The target is a DUF721 domain-containing protein from Candidatus Cloacimonadota.

Target sequence: MSLKPIDNNLKELISRIGGERYHRFINVFMAWKSVVGELMAERSYPIRLDKNTLFVGVQNSAWMQELMLLKPDIIQKYKEKHNEELSDIVFLITSTRKRR

Starting nanobody, numbered straight along the chain: QVQLQESGGGLVQAGGSLRLSCAASGNTFRRNVYGWYRQAPGKERELVASILLSGLPLYADSVKGRFTISRDNAKNTVYLQMNSLKPEDTAVYYCAASNGLTGYYSLGDPSAYDYWGQGTQVTVSS

Computed backbone of the complex, before any changes:
Amino acid sequence: MSLKPIDNNLKELISRIGGERYHRFINVFMAWKSVVGELMAERSYPIRLDKNTLFVGVQNSAWMQELMLLKPDIIQKYKEKHNEELSDIVFLITSTRKRR
Amino acid sequence: QVQLQESGGGLVQAGGSLRLSCAASGNTFRRNVYGWYRQAPGKERELVASILLSGLPLYADSVKGRFTISRDNAKNTVYLQMNSLKPEDTAVYYCAASNGLTGYYSLGDPSAYDYWGQGTQVTVSS
């Protein structure tokens, strides 16, 4: 959650460099914690956005099962609160260490 | 609306066991996160255990290994099995529920839960 104080500055920098596709992913990435809450945000993170499919890395299969039950709610909240229309979320188990 | 009714509290000797039950009414039992909170005199209400949508349990460090939370979707009931009870476990125990994503935002924060029972007293004598 160390990214909060620089969210606007990072967004400005990316918009100067990249296109709408890259900017859109940054918006989705920055919103993840507000969409899923602290518990799930500590155990998962967006990896990439491919068209309208969001790929999310998850710490293990137990948390993946939890996020799969929440998937419709996550998609709805992105649409309603962040004006981002996702058609699907694909969860992947990642062996990488999570950062707090 | 969800109504929650706790039962199973009482007086027990240190080292003993109790099983608390929380009967939930309403149509949304399976879509709720449930938690057990406790409040000792003069202290703030604290999370004891939560059970998530998948049935995955979470525990406060102070009760890990001694308490087990579970849910029975057929009976719309949440349980807290409390073993190896200590005098410091003495408190009023509350069942709480939250629907959907809201229950994941701050599990340790009582404001994350929309529905509460009236509480059941647990007293552990030394």

Everything here, structures and changes in binding alike, was computed by a structure prediction model, and none of it was measured in a lab.

The first mutant carried two replacements, L53K in CDR2 and L107M in CDR3. Of the two, the best design so far (here the starting one) and the L53K/L107M mutant, the better predicted binder of the target was neither. L53 had made a backbone hydrogen bond to the target's E66 and packed against the target's L69 and L70. K53 kept the backbone bond and the L70 contact, and added a salt bridge to the target's D73. However, the binder's R31 lost its own salt bridge to D73, so the new charge probably replaced an old interaction more than it added one. M107 still touched the target's L39, as L107 had. Neither replacement was carried forward.

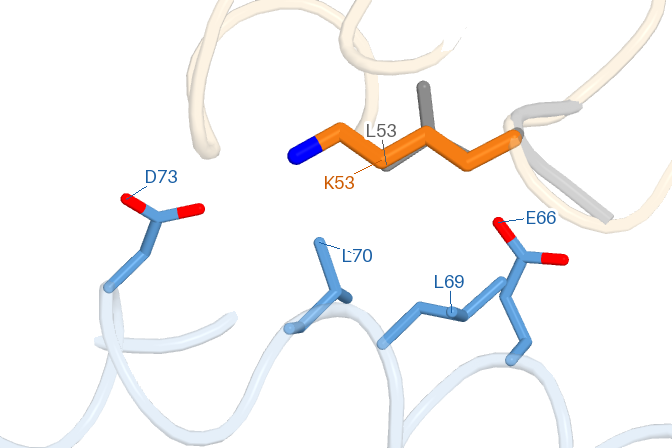
L53K in close-up, with the old side chain in gray, the new one in orange and the target's E66, L69, L70 and D73 in blue. Throughout, dashed lines are the polar contacts of just the one model drawn; the text counts only contacts that most of the models share.

Next came S54Q, also in CDR2. The S54Q mutant was predicted to bind the target far less tightly than the best design so far. S54 had sat against the target's Q65 and E66, with a backbone hydrogen bond to E66 and a further hydrogen bond to the same residue. The model could not place Q54 with any confidence, so its new contacts can't be read. Glutamine is polar too, so the likelier problem was its extra length at a spot that held a very small side chain. S54 stayed.

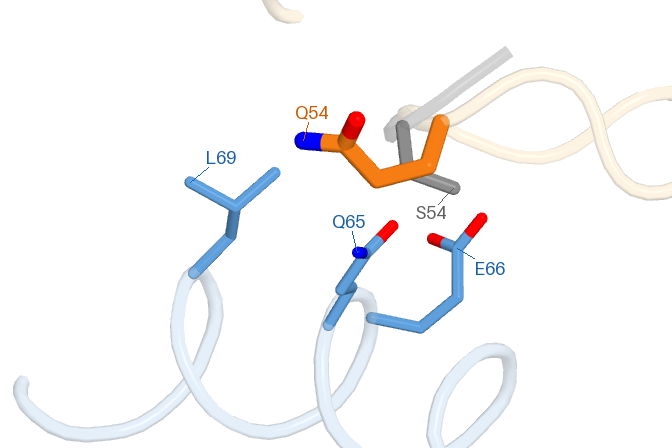
S54Q in close-up, with the target's Q65, E66 and L69.

The next mutant was L52Q, two positions earlier in CDR2. Against the target, L52Q made for a much worse binder, by prediction. L52 had packed on the target's W63 and E66, and Q52 had no reliable position in the model. A plausible reason is polarity: leucine suits the broad, greasy face of W63, while glutamine brings an amide that would rather stay in water. L52 was kept.

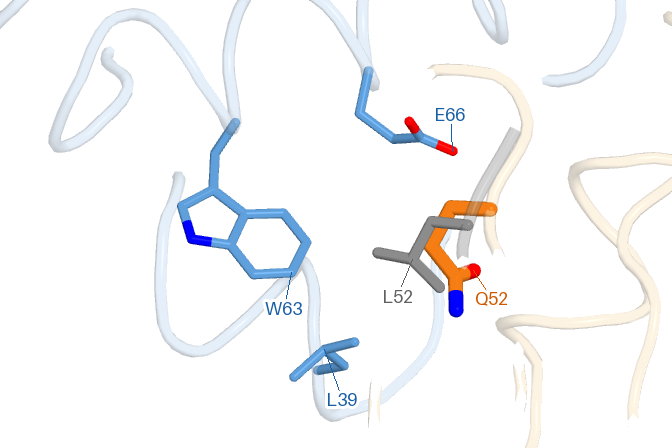
L52Q in close-up, with the target's L39, W63 and E66.

L58Q made the same kind of swap further along, at the end of the CDR2 contacts. Of the two, the best design so far and the L58Q mutant, the better predicted binder was again neither. L58 had packed on the target's L39, whereas Q58 only grazed L39 and W63. Losing a greasy contact at no visible cost suggests that this one contributed little to the predicted binding. The best design so far kept L58.

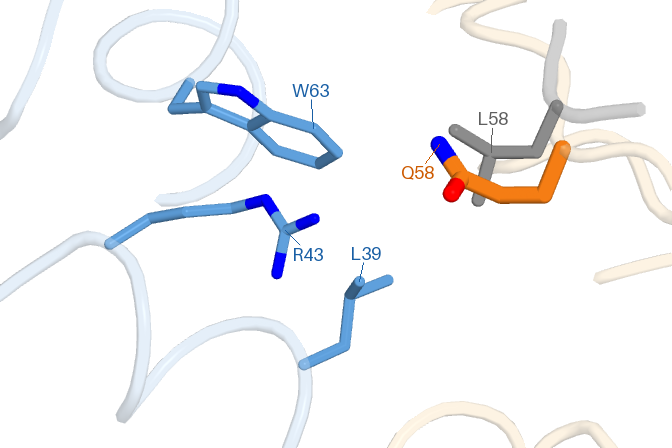
L58Q in close-up, with the target's L39, R43 and W63.

Then a double mutant, R31W in CDR1 with L52I in CDR2. It was predicted to bind the target far less tightly than the best design so far. R31 had held a salt bridge to the target's D73, and L52 had packed on W63 and E66. Neither new side chain was placed confidently. Tryptophan can't replace a positive charge facing D73, and isoleucine is greasy like leucine but branched closer to the backbone. Since the two came together, the loss can't be assigned to either, and both were dropped.

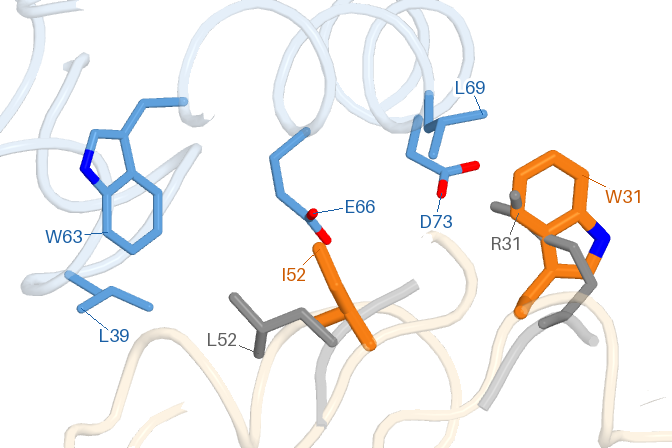
R31W and L52I laid onto the earlier design's pose, with the target's L39, W63, E66, L69 and D73.

L101I moved to CDR3. Against the target, L101I made for an essentially unchanged binder, according to the model. L101 had packed on the target's L70, D73, I74 and K77. I101 kept L70, D73 and K77, let go of I74, picked up V36 and gained a backbone hydrogen bond to D73. Leucine and isoleucine are alike in size and greasiness, which probably explains why the exchange came out even. L101 stayed.

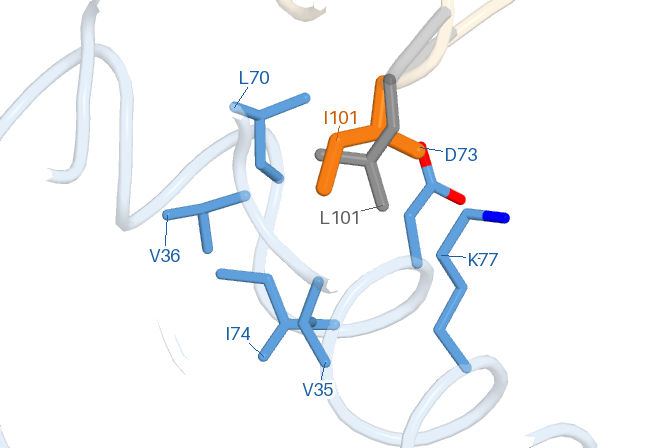
L101I in close-up, with the target's V35, V36, L70, D73, I74 and K77.

L56I tried the same leucine-to-isoleucine swap in CDR2. Of the two, the best design so far and the L56I mutant, the better predicted binder of the target was the mutant. L56 had packed on the target's W63 alone, while I56 touched both W63 and the neighboring A62. The likely reason is that isoleucine's branched shape covered a little more of this nonpolar patch. I56 was carried forward, so every later mutant was built on it.

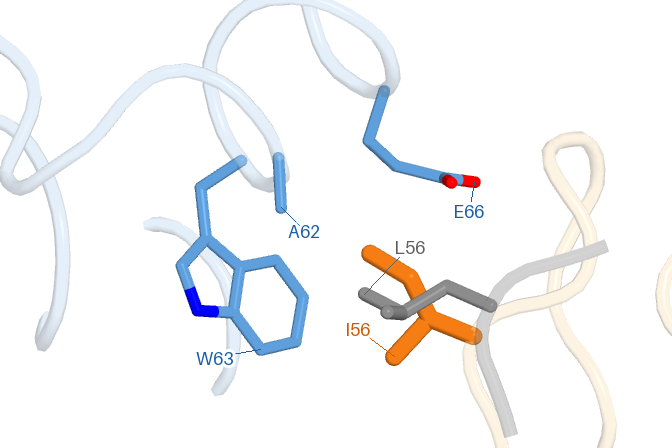
L56I in close-up, with the target's A62, W63 and E66.

The next mutant paired two CDR3 replacements, Y105D and L107I. It was predicted to bind the target more tightly than the best design so far. Y105 had packed on the target's V36, G37 and K77 and hydrogen-bonded to K77. D105 traded all of that for a salt bridge to K77, a sensible match of negative with positive charge. L107 had no lasting target contact in this version of the design, and I107 only brushed L39. The salt bridge is the more visible change, but the two were never separated, so the gain belongs to the pair. Both were carried forward.

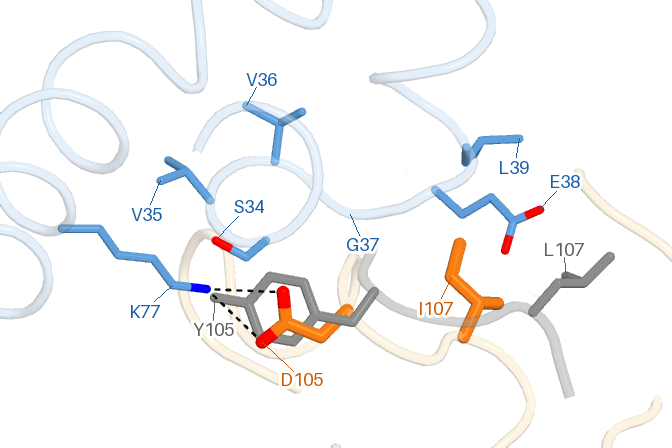
Y105D and L107I in close-up, with the target's S34, V35, V36, G37, E38, L39 and K77.

L53G returned to CDR2. Against the target, L53G made for a much worse binder, again by prediction. L53 had packed on the target's L69 and L70 and made its backbone hydrogen bond to E66. With G53 the model gave no trustworthy placement at this position. Glycine has no side chain to set against two leucines, and that missing greasy surface is the simplest explanation. L53 stayed.

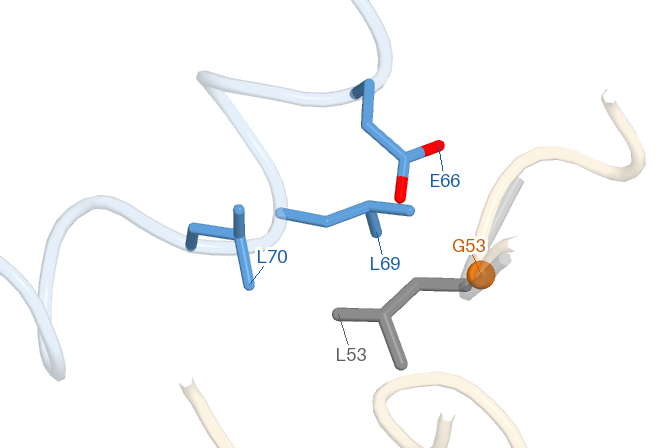
L53G in close-up, with the target's E66, L69 and L70.

G108S sat further along CDR3. Of the two, the best design so far and the G108S mutant, the better predicted binder was neither. G108 had no lasting contact with the target, and S108 had none either. A small polar side chain that doesn't reach the target would be expected to change little. G108 was kept.

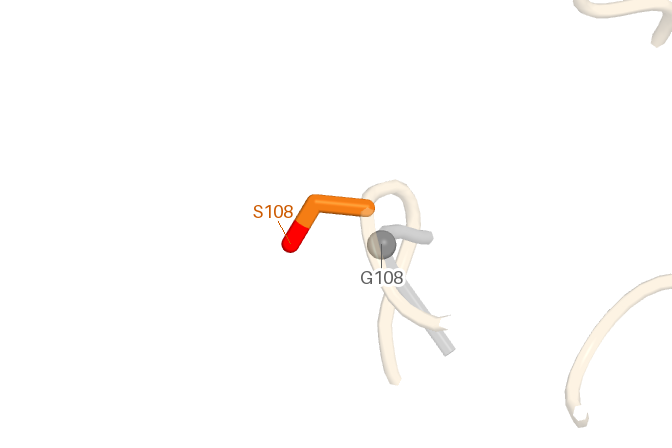
G108S in close-up, where no target residue is close enough to be drawn.

Another double mutant followed, R31N in CDR1 with I56Y in CDR2. It was predicted to bind the target less tightly than the best design so far. By this point R31 made a side-chain hydrogen bond to the backbone of the target's L69 as well as the salt bridge to D73. N31, shorter and uncharged, made no lasting target contact. Y56 still packed on W63 but lost A62, and the binder's L101 lost its contact with the target's V35. Either replacement could have contributed, and this mutant can't say which mattered more. Neither was kept.

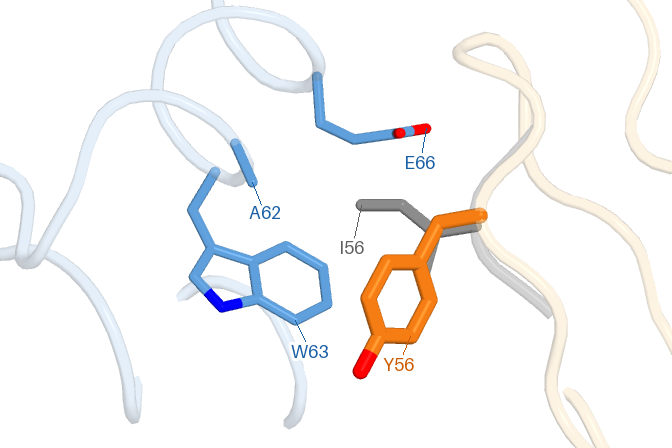
I56Y in close-up, with the target's A62, W63 and E66.

S54N tested another polar side chain in CDR2. Against the target, S54N made for a worse binder, the model predicted, though the drop was smaller than with S54Q. N54 was placed confidently: it kept the backbone hydrogen bond to E66, gained a hydrogen bond to Q65 and packed on E66 and L69. What disappeared was serine's additional hydrogen bond to E66. The new contacts evidently didn't make up for that, perhaps because asparagine is bulkier than serine. S54 stayed.

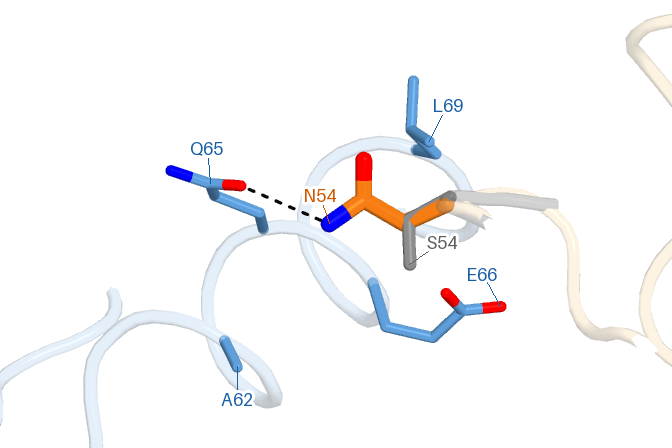
S54N in close-up, with the target's A62, Q65, E66 and L69.

R31M took the charge off CDR1 on its own. Of the two, the best design so far and the R31M mutant, the better predicted binder of the target was neither. M31 lost both the hydrogen bond to L69's backbone and the salt bridge to D73. Elsewhere, the binder's L53 lost L70 and its Y104 lost the target's M40. In return, the binder's R30 formed a salt bridge to D73 and its N32 a hydrogen bond to D73. Those neighbors probably made up for the missing charge. R31 was kept.

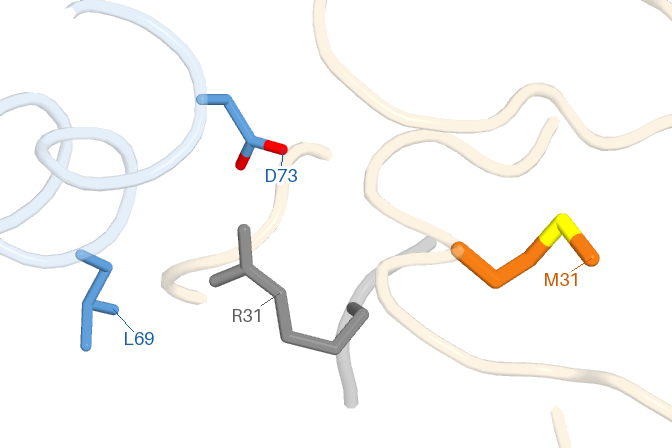
R31M in close-up, with the target's L69 and D73.

S54R put a positive charge next to the target's E66. The S54R mutant was predicted to bind the target far less tightly than the best design so far. On charge alone, arginine beside a glutamate looks attractive, yet the model couldn't settle R54 into a confident position. As with Q54, the side chain is much larger than serine's, and size probably outweighed the favorable charge. S54 stayed once more.

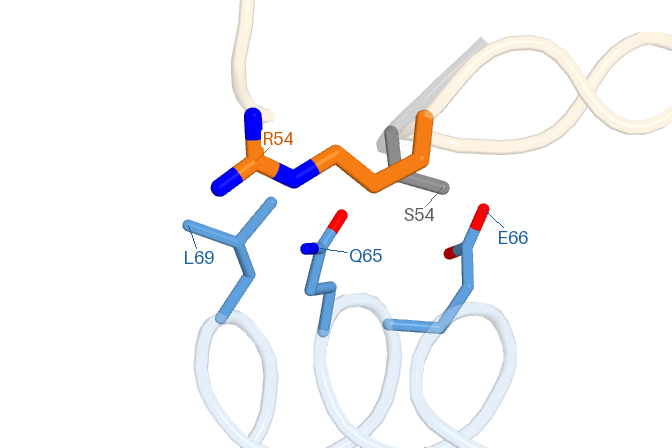
S54R in close-up, with the target's Q65, E66 and L69.

L52W offered the target's W63 a large aromatic partner. Against the target, L52W made for a much worse binder, as predicted. W52 had no confident placement, whereas L52 had packed neatly on W63 and E66. Tryptophan is greasy enough for the spot, so its bulk is the likelier trouble. L52 was kept.

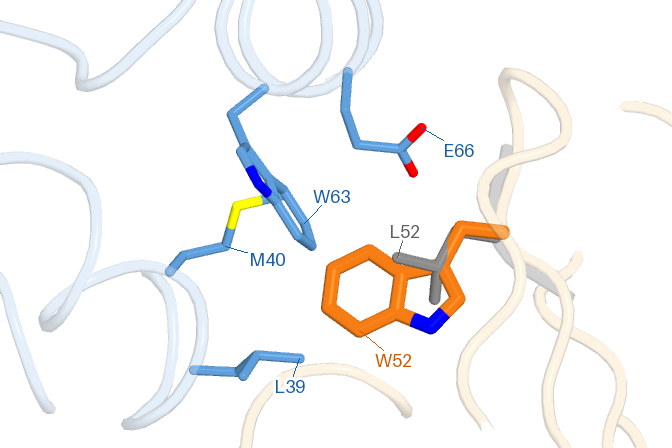
L52W in close-up, with the target's L39, M40, W63 and E66.

L101F enlarged a CDR3 contact. Of the two, the best design so far and the L101F mutant, the better predicted binder was the best design so far. F101 kept every contact L101 had, with V35, L70, D73, I74 and K77 of the target, and added V36. The contact list therefore doesn't explain the loss; a ring too bulky to fit comfortably is possible, but that is a guess. L101 stayed.

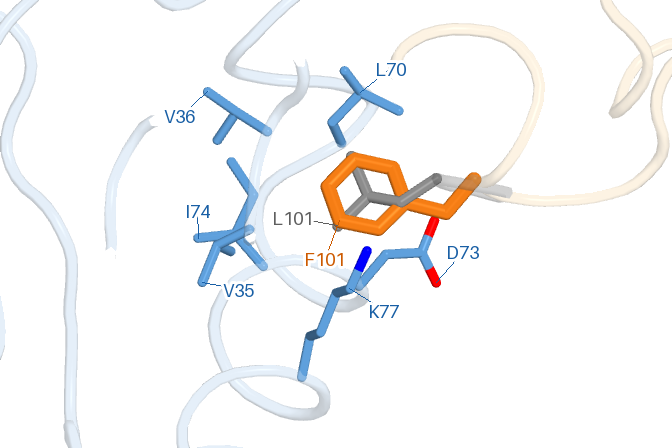
L101F in close-up, with the target's V35, V36, L70, D73, I74 and K77.

Next was a double mutant, L53K in CDR2 with Y104R in CDR3. It was predicted to bind the target far less tightly than the best design so far. Y104 had packed on the target's M40, E66 and L70 and hydrogen-bonded to E66. Neither K53 nor R104 was placed with confidence. K53 had been tolerated alongside L107M in the starting design, which points some suspicion at the loss of the tyrosine's aromatic surface, but Y104R was never tested alone. Both were dropped.

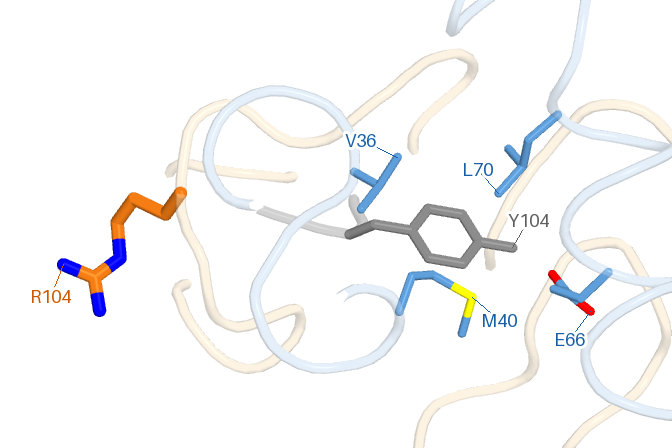
Y104R laid onto the earlier design's pose, with the target's V36, M40, E66 and L70.

G103V changed the residue just before that tyrosine. Against the target, G103V made for a better binder, by prediction. Neither G103 nor V103 had a lasting target contact, so any effect was indirect. Y104 gained backbone-to-backbone hydrogen bonds with the target's E38 and L39, while D105 packed on G37 and lost its salt bridge to K77. Valine is less flexible than glycine, so it may have steadied the loop, though the contacts can't prove that. V103 was carried forward.

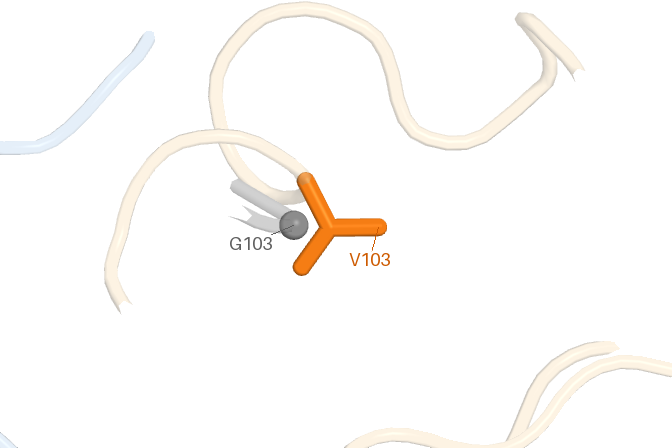
G103V in close-up, where no target residue is close enough to be drawn.

That mutant was the overall best, predicted to bind far better than the start, with a confidently modelled interface. It carries L56I, G103V, Y105D and L107I.

Final sequence: QVQLQESGGGLVQAGGSLRLSCAASGNTFRRNVYGWYRQAPGKERELVASILLSGIPLYADSVKGRFTISRDNAKNTVYLQMNSLKPEDTAVYYCAASNGLTVYDSIGDPSAYDYWGQGTQVTVSS

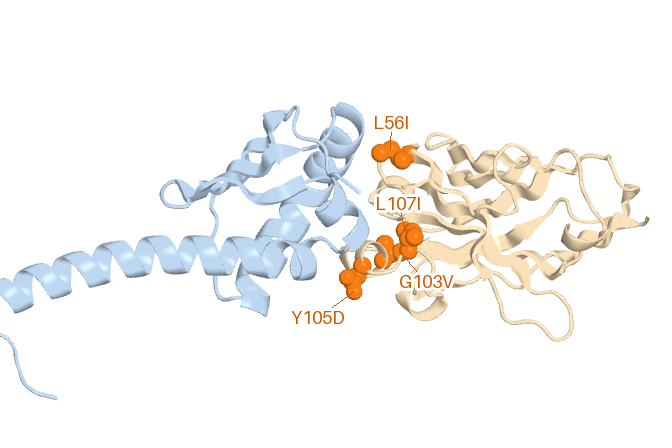
The whole final complex, with the target in pale blue, the binder in pale orange and the side chains that differ from the start as orange spheres.

So what does this target want from a binder? The predictions favor a greasy CDR2 that sits on W63, L69 and L70, with a small polar residue in the middle. Position 52 should stay leucine: glutamine and tryptophan each did badly, and isoleucine failed in a pair that leaves its own share unknown. Position 53 needs a real side chain. Leucine is the safe choice, glycine was poor, and lysine gave mixed results in company. Position 54 wants serine, since N, Q and R all lost ground beside E66, whatever their charge. Position 56 suits isoleucine, which reaches both A62 and W63; tyrosine there is doubtful, having been tried only with R31N. Position 58 is forgiving.

In CDR3, position 101 favors a mid-sized greasy residue, leucine or isoleucine, over phenylalanine. Keep Y104, which meets M40, E66 and L70, although the case against arginine there is tangled up with L53K. Valine at 103 is favored despite never touching the target. Aspartate at 105 and isoleucine at 107 are favored only as a pair, and the salt bridge to K77 can't be essential, because the final design did without it. In CDR1, a positive charge near D73 makes sense, but R31 itself looks replaceable when its neighbors can step in. Above all, avoid oversized side chains at 52 and 54, and don't count contacts alone: F101 gained one and was still predicted to bind less well.